Engineer: A phenylalanine on a helix sits amid our site on the hydrogenase maturation protease of Candidatus Kryptonia, and our binder is a nanobody.

The target sequence: MKGNREKNFLIVGVGNVFRGDDAVGILIARFLKRCFKENVKIIGVETSFDELIQFFGDYDLIIFIDAIKSGEKPGKIYRLKFGVDKIPAQLEFFSTHSVGLIEYIEIAKALGKLPKELIIYGIVGKDFDVGSSISSEVRVSCKEIIREILSEIGA

The starting nanobody: QVQLQESGGGLVQPGGSLRLSCAASGRSVDDDPMSWFRQAPGKEREFVATAVFLNGRTFYADSVQGRFTVSRDNAKNTVYLQMNSLKPEDTAVYYCAIHDIDNEDLDKDYWGQGTQVTVSS

Co-folded model of the target and the binder:
Amino acid sequence: MKGNREKNFLIVGVGNVFRGDDAVGILIARFLKRCFKENVKIIGVETSFDELIQFFGDYDLIIFIDAIKSGEKPGKIYRLKFGVDKIPAQLEFFSTHSVGLIEYIEIAKALGKLPKELIIYGIVGKDFDVGSSISSEVRVSCKEIIREILSEIGA
Amino acid sequence: QVQLQESGGGLVQPGGSLRLSCAASGRSVDDDPMSWFRQAPGKEREFVATAVFLNGRTFYADSVQGRFTVSRDNAKNTVYLQMNSLKPEDTAVYYCAIHDIDNEDLDKDYWGQGTQVTVSS
């Protein structure tokens, strides 16, 4: 019986693989993509969301994974449900050159293109220097986020 | 050294059942996401199922949902794929994989050699 439509999931890893802890969203997305191949829609975004924003409304759930530049302890994890949780003012999502993640989500809202549910996983980074590798604190948080995401989309 | 060995494949009639095994050594089947993939001749490898046993979460491809079940035996460090109501379209080489969640760059997987499943009258 298909009265219960299958949920459509989108997982978006955000970041820049050449800038230390800003690679974390992309690395998590790549890991998850290997677990599922094409069965769950998983993408990495390194430049802009312009081509994706019109499709946000096609999904029941979108999960974003992004590094945060903040004065807080490296590796700290935020799980924020857009439209439900208050986004702390001190959080600076470390993403692309022109328009940040929160601005893109607000644009999608204004266009009537939000998914039914939207979750942001933010990880406080330590080192964002060009050529740096992922810090040990952020690496520990990767495991936790992967397990959380698998729990979100399972069942 | 991590090693995976699939077994339990064979020839089975449509509507039949088969249980595949994936015996792991060098790493626990509980700690990482564990996947089953399959590859039919001339086709790309396709996703069948993923399990995270510590979380009790399993994920199935639409084509096998309700017919296949993933389980494990911790004492034997072995994962199983129970395949019921088999169809000719299920004919493929089946592979198990461990996705190393502890790997430094999250880019290490371990794969078995595969076991052939043939569904034919």
């Amino acid at each position: 019986m298909k009265g219960n439509r299958e949920k459509n999931f989108l997982i978006v890893g955000v970041g820049n693989v050449f800038r230390g802890d800003d690679a974390v969203g992309i690395l998590i997305a790549r890991f998850l993509k290997r677990c599922f191949k094409e069965n769950v829609k998983i993408i990495g975004v390194e430049t802009s969301f312009d081509e994706l924003i019109q499709f946000f409304g096609d999904y029941d759930l979108i999960i974003f994974i992004d590094a945060i530049k903040s004065g807080e302890k490296p590796g700290k994890i935020y799980r924020l449900k857009f439209g439900v949780d208050k986004i702390p003012a001190q959080l600076e999502f470390f993403s692309t050159h022109s328009v940040g993640l929160i601005e893109y989500i607000e644009i999608a809202k204004a266009l009537g293109k939000l998914p039914k549910e939207l979750i942001i996983y933010g990880i406080v980074g330590k080192d964002f220097d060009v050529g740096s590798s992922i810090s040990s604190e952020v690496r520990v948080s990767c495991k936790e986020i992967i397990r959380e995401i698998l729990s979100e989309i399972g069942a | 050294q991590v090693q995976l060995q699939e077994s339990g494949g064979g020839l089975v009639q449509p509507g039949g059942s088969l249980r595949l095994s994936c015996a792991a050594s060098g790493r626990s089947v509980d700690d990482d996401p564990m996947s089953w993939f399959r590859q039919a001749p001339g086709k790309e490898r396709e996703f069948v199922a993923t399990a995270v046993f510590l979380n009790g979460r399993t994920f199935y491809a639409d084509s096998v949902q309700g017919r296949f079940t993933v389980s494990r035996d911790n004492a034997k460090n072995t994962v199983y794929l129970q395949m019921n109501s088999l169809k000719p379209e299920d004919t493929a080489v089946y592979y198990c994989a461990i996705h190393d969640i502890d790997n430094e760059d999250l880019d290490k997987d371990y794969w078995g050699q595969g076991t052939q499943v043939t569904v034919s009258s």

How do they meet?

Analyst: All structures and outcomes here are computed predictions, with nothing measured in an assay. Numbering is sequential along each chain, not an antibody scheme. That phenylalanine, the target's Phe31, belongs to a largely helical, nonpolar patch edged by basic residues. The nanobody meets it with its three CDR loops and some framework.

Engineer: What about P33I with D102G?

Analyst: In CDR1, Pro33 rests against the target's Phe31 and Cys35, while Asp102 in CDR3 forms a salt bridge with target Lys143. This candidate is strongly disfavored by the calculation, and no reliable pose emerges. Glycine cannot keep the bridge, and losing proline may loosen CDR1, but the effects cannot be separated.

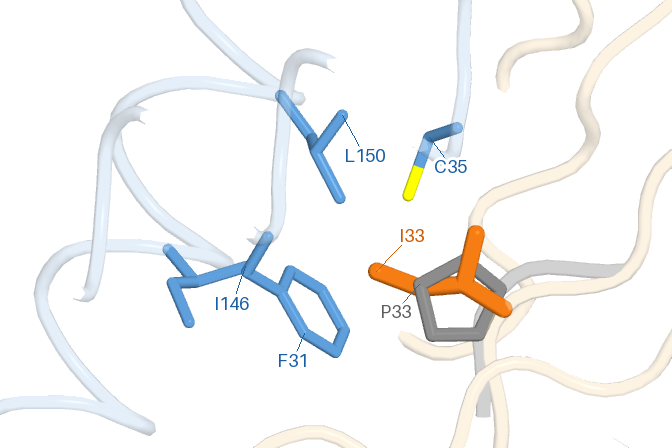
P33I is overlaid near target Phe31 and Cys35, with the old side chain gray, the new one orange and target residues blue. These views use one predicted model apiece and draw its polar contacts as dashes; a bond that most other predictions lack is treated as absent in the text.

Engineer: And F59H with N103S?

Analyst: Phe59 in CDR2 lies against target Phe36, Leu150, Ile153 and Gly154; Asn103 in CDR3 has no lasting contact. The pair is predicted to be beneficial and becomes the current lead. His59 keeps Phe36 and Ile153, Ser103 grazes target Arg139, and the binder's Glu104 loses its salt bridge to that arginine. These contacts don't explain the gain.

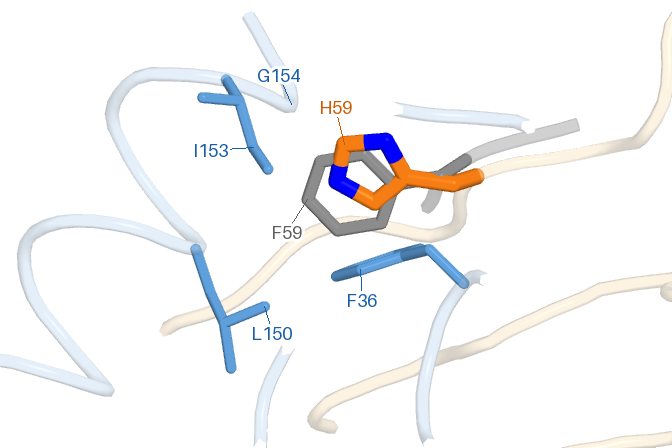
F59H is shown with target Phe36, Leu150, Ile153 and Gly154.

Engineer: How do N55D and R57L fare?

Analyst: Both are in CDR2, where Asn55 brushes target Ser151 and Arg57 leans on target Gly154. The candidate is inferior by the score. Asp55 loses contact and Leu57 settles against Ser151, while the binder's Ser35 gains a hydrogen bond to the backbone of target Cys35. The added negative charge may be unhelpful here.

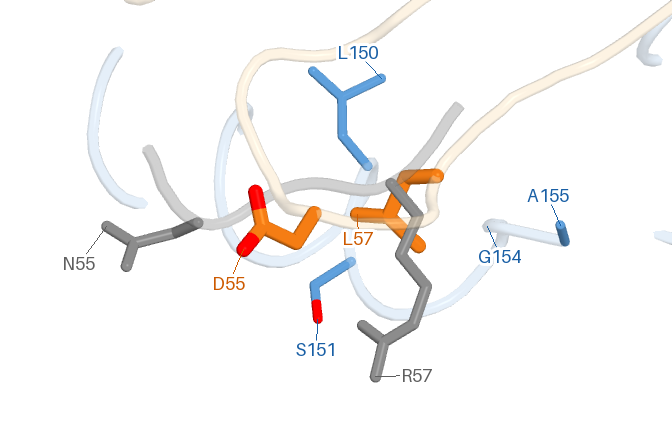
R57L and N55D appear near target Ser151 and Gly154.

Engineer: What happens with E104Q and D107H in CDR3?

Analyst: The backbone of Glu104 hydrogen-bonds to target Arg139, and Asp107 just reaches target Arg34. This version is predicted to bind worse. Gln104 only skims the target's Ser133, Ile134 and Arg139, His107 remains marginal, and the binder's Asp102 stops packing against Lys143. Removing two acids near arginines plausibly weakens electrostatic attraction.

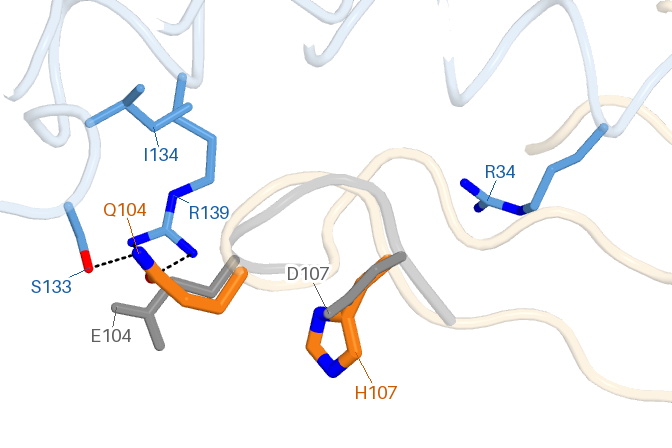
E104Q and D107H are drawn with target Arg34 and Arg139.

Engineer: Suppose we combine P33Y and I101W?

Analyst: Pro33 touches target Phe31 and Cys35; Ile101 in CDR3 nestles among target Phe31, Lys143 and Ile146. The combination is predicted to be highly deleterious, leaving no dependable pose. Two large rings may crowd the space around Phe31.

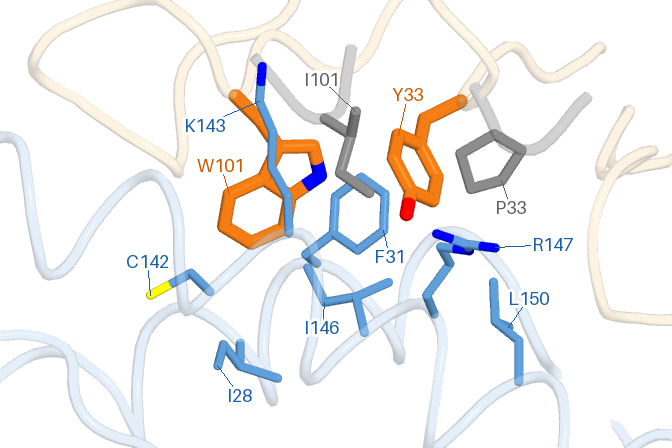
I101W and P33Y are shown around target Phe31, Ile146 and Leu150.

Engineer: What about D31S with H59F?

Analyst: The binder's Asp31, in CDR1, hydrogen-bonds through its backbone to target Arg147, and His59 contacts target Phe36 and Ile153. The calculation disfavors this candidate. Ser31 loses contact, while the restored Phe59 has the same partners as histidine. The missing bond is a plausible cause, although the reversion could contribute.

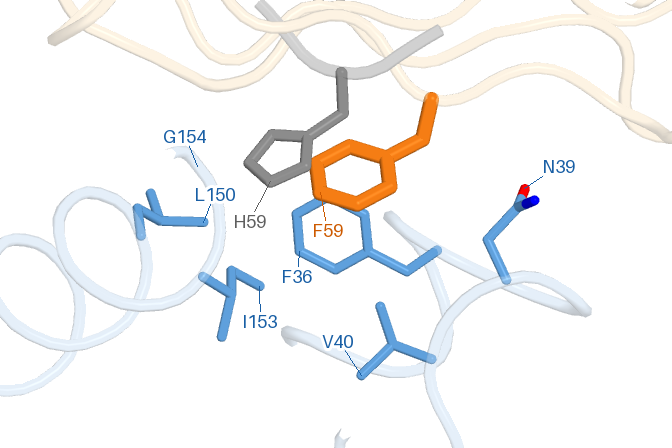
H59F is drawn beside target Phe36 and Ile153.

Engineer: And H99E with D100Y?

Analyst: In CDR3, His99 sits against target Phe31 and Cys35, and Asp100 grazes Phe31. The pair is predicted to destabilize the complex severely, with no trustworthy placement. Burying a carboxylate against nonpolar residues would be costly, though the tyrosine might also interfere.

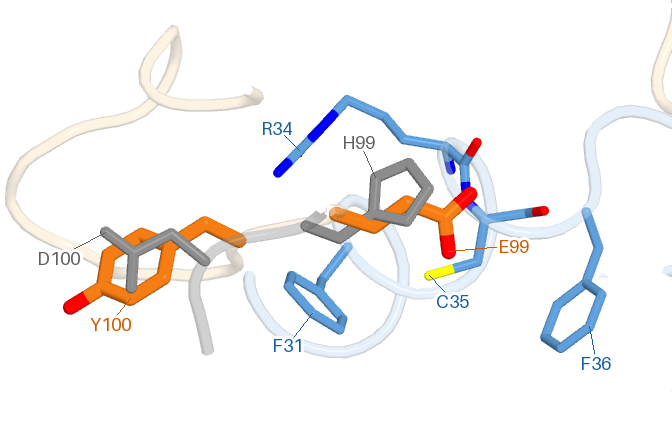
H99E and D100Y are overlaid near target Phe31 and Cys35.

Engineer: How does the calculation treat D102N and E104T?

Analyst: Asp102 packs and pairs with target Lys143, while Glu104 has its backbone bond to target Arg139. The candidate is far inferior by the score. The nanobody docks differently, with Asn102 brushing target Lys86 and Ile87, and Thr104 brushing target Gly83. The two acids may help steer CDR3 toward the site's basic edge.

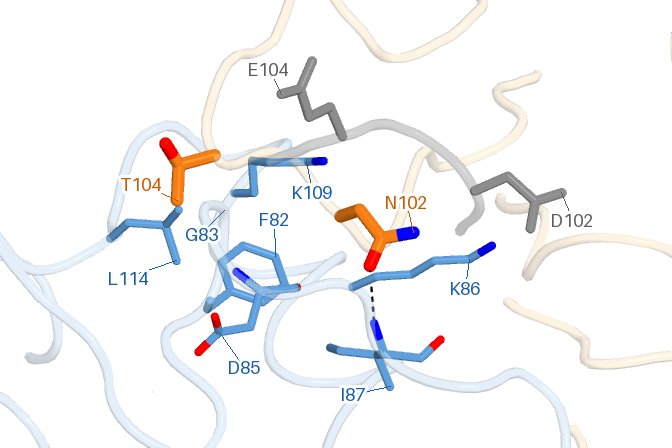
D102N and E104T appear in overlay near target Gly83, Lys86 and Ile87.

Engineer: What of R57K with L106Q?

Analyst: Arg57 contacts target Gly154. Leu106, in CDR3, is surrounded by target Leu27, Ile28, Phe31, Cys142 and Ile146, and its backbone bonds to target Arg34. This candidate is predicted to bind much worse, and its pose is unresolved. Lysine preserves the charge, so a polar amide in the nonpolar pocket is the likelier culprit.

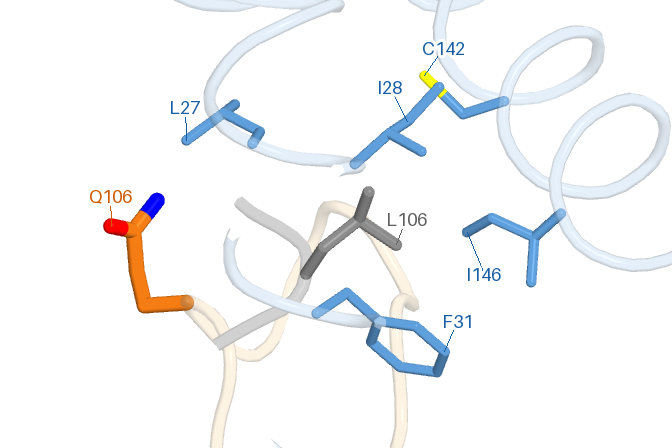
L106Q is overlaid among target Leu27, Ile28, Phe31, Cys142 and Ile146.

Engineer: And H59T with I101E?

Analyst: His59 lies on target Phe36 and Ile153, and Ile101 on target Phe31, Lys143 and Ile146. The replacements are heavily disfavored by the calculation, which finds no convincing pose. Despite the nearby lysine, position 101 probably needs nonpolar packing, and threonine may cover less surface at 59.

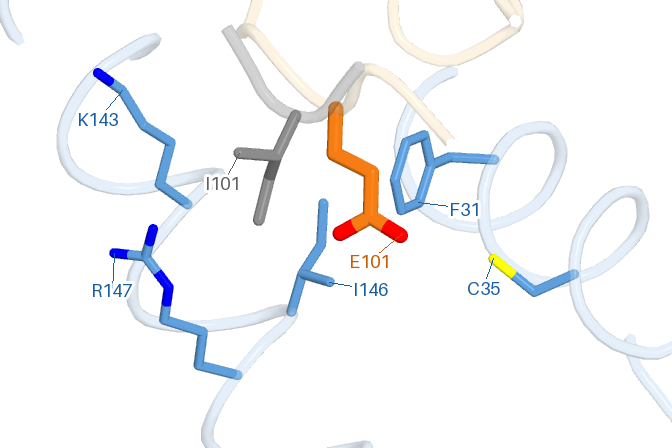
I101E is overlaid near target Phe31, Lys143 and Ile146.

Engineer: What do S35Y and L106I do?

Analyst: Ser35, in CDR1, lightly touches the target's Cys35, and Leu106 fills the pocket beside target Phe31. Together they are predicted to be very deleterious, without a reliable docking. Tyrosine may not fit, or isoleucine's branching close to the backbone may mismatch the pocket.

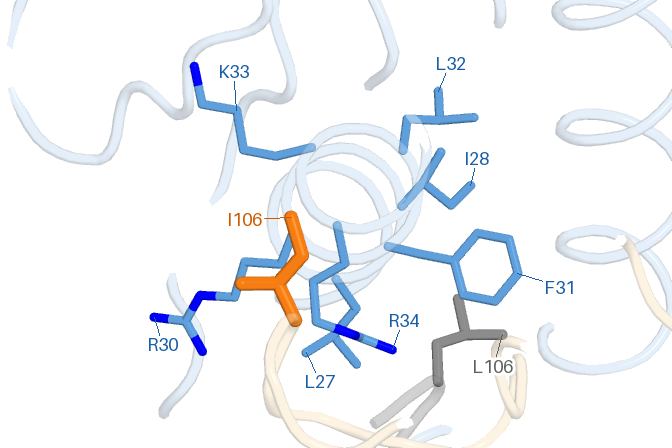
L106I is overlaid near target Leu27, Ile28 and Phe31.

Engineer: How about H99Y with D102W?

Analyst: His99 contacts target Phe31 and Cys35, and Asp102 bridges to target Lys143. The candidate is predicted to destabilize the complex greatly, and no pose can be trusted. Tryptophan cannot form the salt bridge, and both replacements add bulk where room may be scarce.

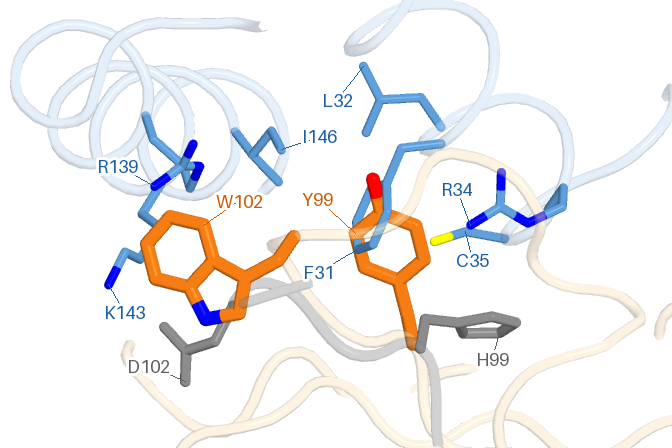
D102W and H99Y are overlaid near target Phe31, Cys35 and Lys143.

Engineer: And D100E with I101R?

Analyst: Asp100 skims target Phe31, while Ile101 packs between it, Lys143 and Ile146. This pair is predicted to bind worse, and the pose changes. Glu100 has no lasting contact; Arg101 lies against the target's Ile102 and forms salt bridges with the target's Glu103 and Glu106. Arginine seems to prefer that acidic patch, so new salt bridges need not mean improvement.

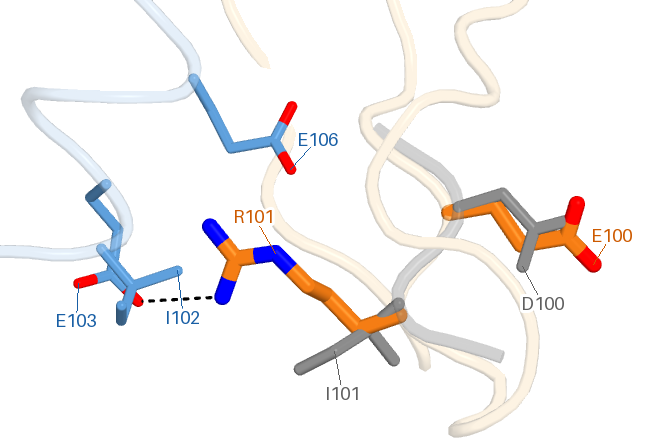
I101R and D100E appear in overlay with target Ile102, Glu103 and Glu106.

Engineer: What follows from P33A and K108D?

Analyst: Pro33 meets target Phe31 and Cys35, and Lys108 in CDR3 brushes target Arg34. The candidate is much inferior by the score, with no credible pose. Every replacement of Pro33, larger or smaller, has fared this way, suggesting its rigid ring matters, though each came with another change.

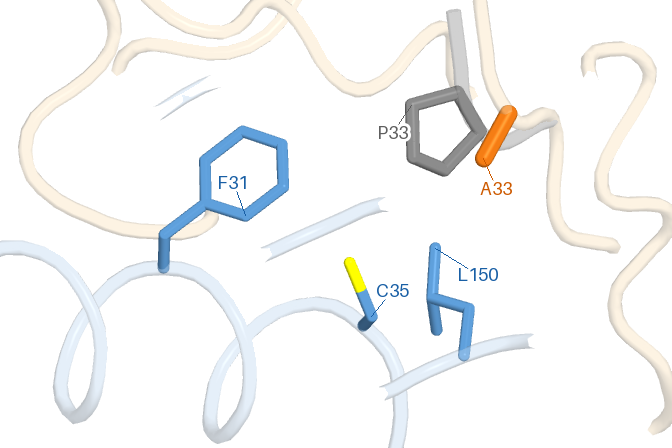
P33A is overlaid near target Phe31, Cys35 and Leu150.

Engineer: What about T50L with K108Y?

Analyst: Thr50, in CDR2, hydrogen-bonds to the backbone of target Cys35 and touches target Phe36; Lys108 grazes target Arg34. The calculation favors this candidate, making it the current lead. Leu50 packs against both Cys35 and Phe36, while Tyr108 stays peripheral. The binder's Ser35 now bonds to the Cys35 backbone, and Arg57 to target Ser151, although Pro33 loses Cys35 and Asp102 packs less against Lys143. Better nonpolar coverage may help, as may removing a positive charge near Arg34.

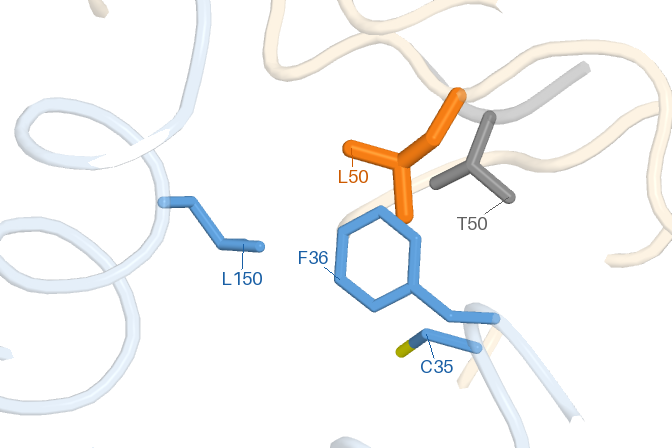
T50L is shown with target Cys35, Phe36 and Leu150.

Engineer: And T58D with D105T?

Analyst: Thr58, in CDR2, shares a backbone-to-backbone hydrogen bond with target Ala155, and Asp105 in CDR3 rests on target Leu27. The pair is predicted to be deleterious. Both positions lose contact, Arg57 shifts from target Ser151 to Gly154, and the binder's Phe53 reaches target Arg147. Even a backbone bond may depend on how side chains position the loop.

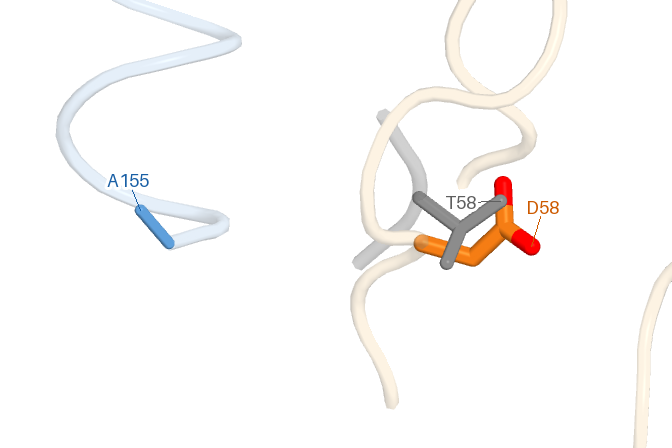
T58D is drawn with target Ala155.

Engineer: How do V52T and I101L compare?

Analyst: Val52, in CDR2, contacts target Leu150, and Ile101 has target Phe31, Lys143 and Ile146. The replacements are predicted to be about neutral, so the current lead stands. Both keep their partners. Phe53 gains target Arg147, while Leu50 loses Cys35 and Arg57 loses its bond to Ser151. Similar size apparently preserves the packing.

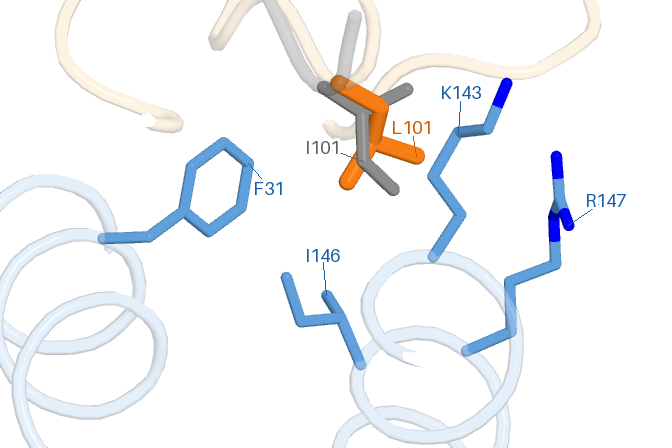
I101L is shown with target Phe31, Lys143 and Ile146.

Engineer: And G56H with R57S?

Analyst: In CDR2, Gly56 has no lasting contact, while Arg57 packs against and hydrogen-bonds to target Ser151. This candidate is superior by the score and becomes the current lead. His56 just reaches target Ala155, and Ser57 grazes target Leu150 and Ser151. Such light contacts don't explain the gain; the loop may simply sit better.

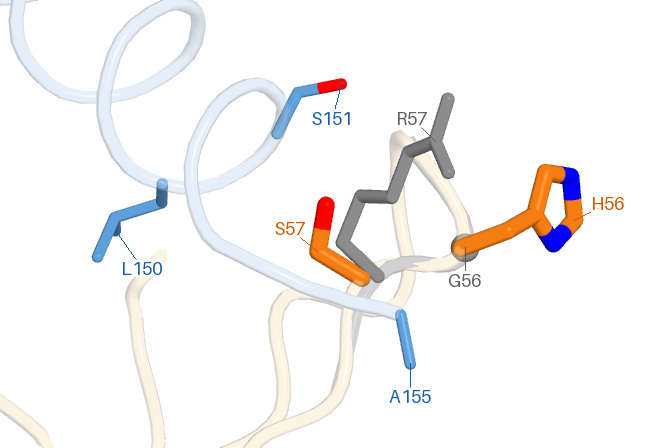
R57S and G56H appear with target Leu150, Ser151 and Ala155.

Engineer: Which design comes out best overall?

Analyst: That last candidate, carrying T50L, G56H, R57S, F59H, N103S and K108Y. It is predicted to bind far better than the start, with a confidently modelled interface.

Its sequence: QVQLQESGGGLVQPGGSLRLSCAASGRSVDDDPMSWFRQAPGKEREFVALAVFLNHSTHYADSVQGRFTVSRDNAKNTVYLQMNSLKPEDTAVYYCAIHDIDSEDLDYDYWGQGTQVTVSS

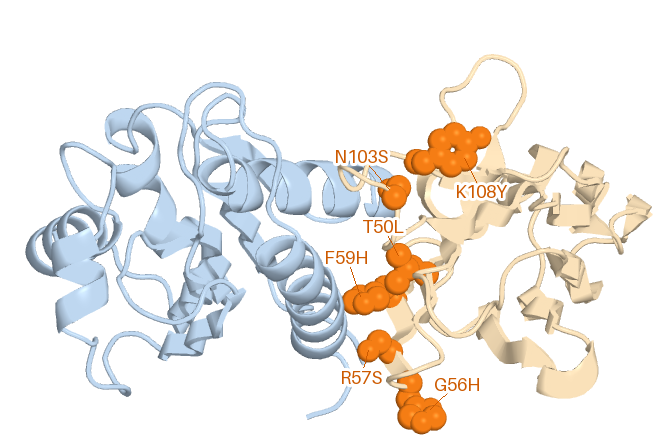
The final complex shows the target in pale blue, the binder in pale orange and the changed side chains as orange spheres.

Engineer: So what does this target want?

Analyst: The predictions favor a snug, largely nonpolar center around target Phe31: the binder's Pro33, His99, isoleucine or leucine at 101, and Leu106 in its pocket. Beside it, Leu50 and His59 cover target Phe36, with framework Phe47 alongside. They favor acids toward the basic rim, with Asp102 pairing with target Lys143, Asp109 with Arg34, and Glu104 near Arg139. Backbone hydrogen bonds from Asp31 and Thr58, and a small Ser35 bonding to target Cys35, complete the fit.

Because replacements came in pairs, individual credit is uncertain. Still, the gains came from changes around that center, mostly in CDR2. The predictions argue against adding bulky rings, charges or polar groups to the center, replacing Pro33, or stripping CDR3 of its acids.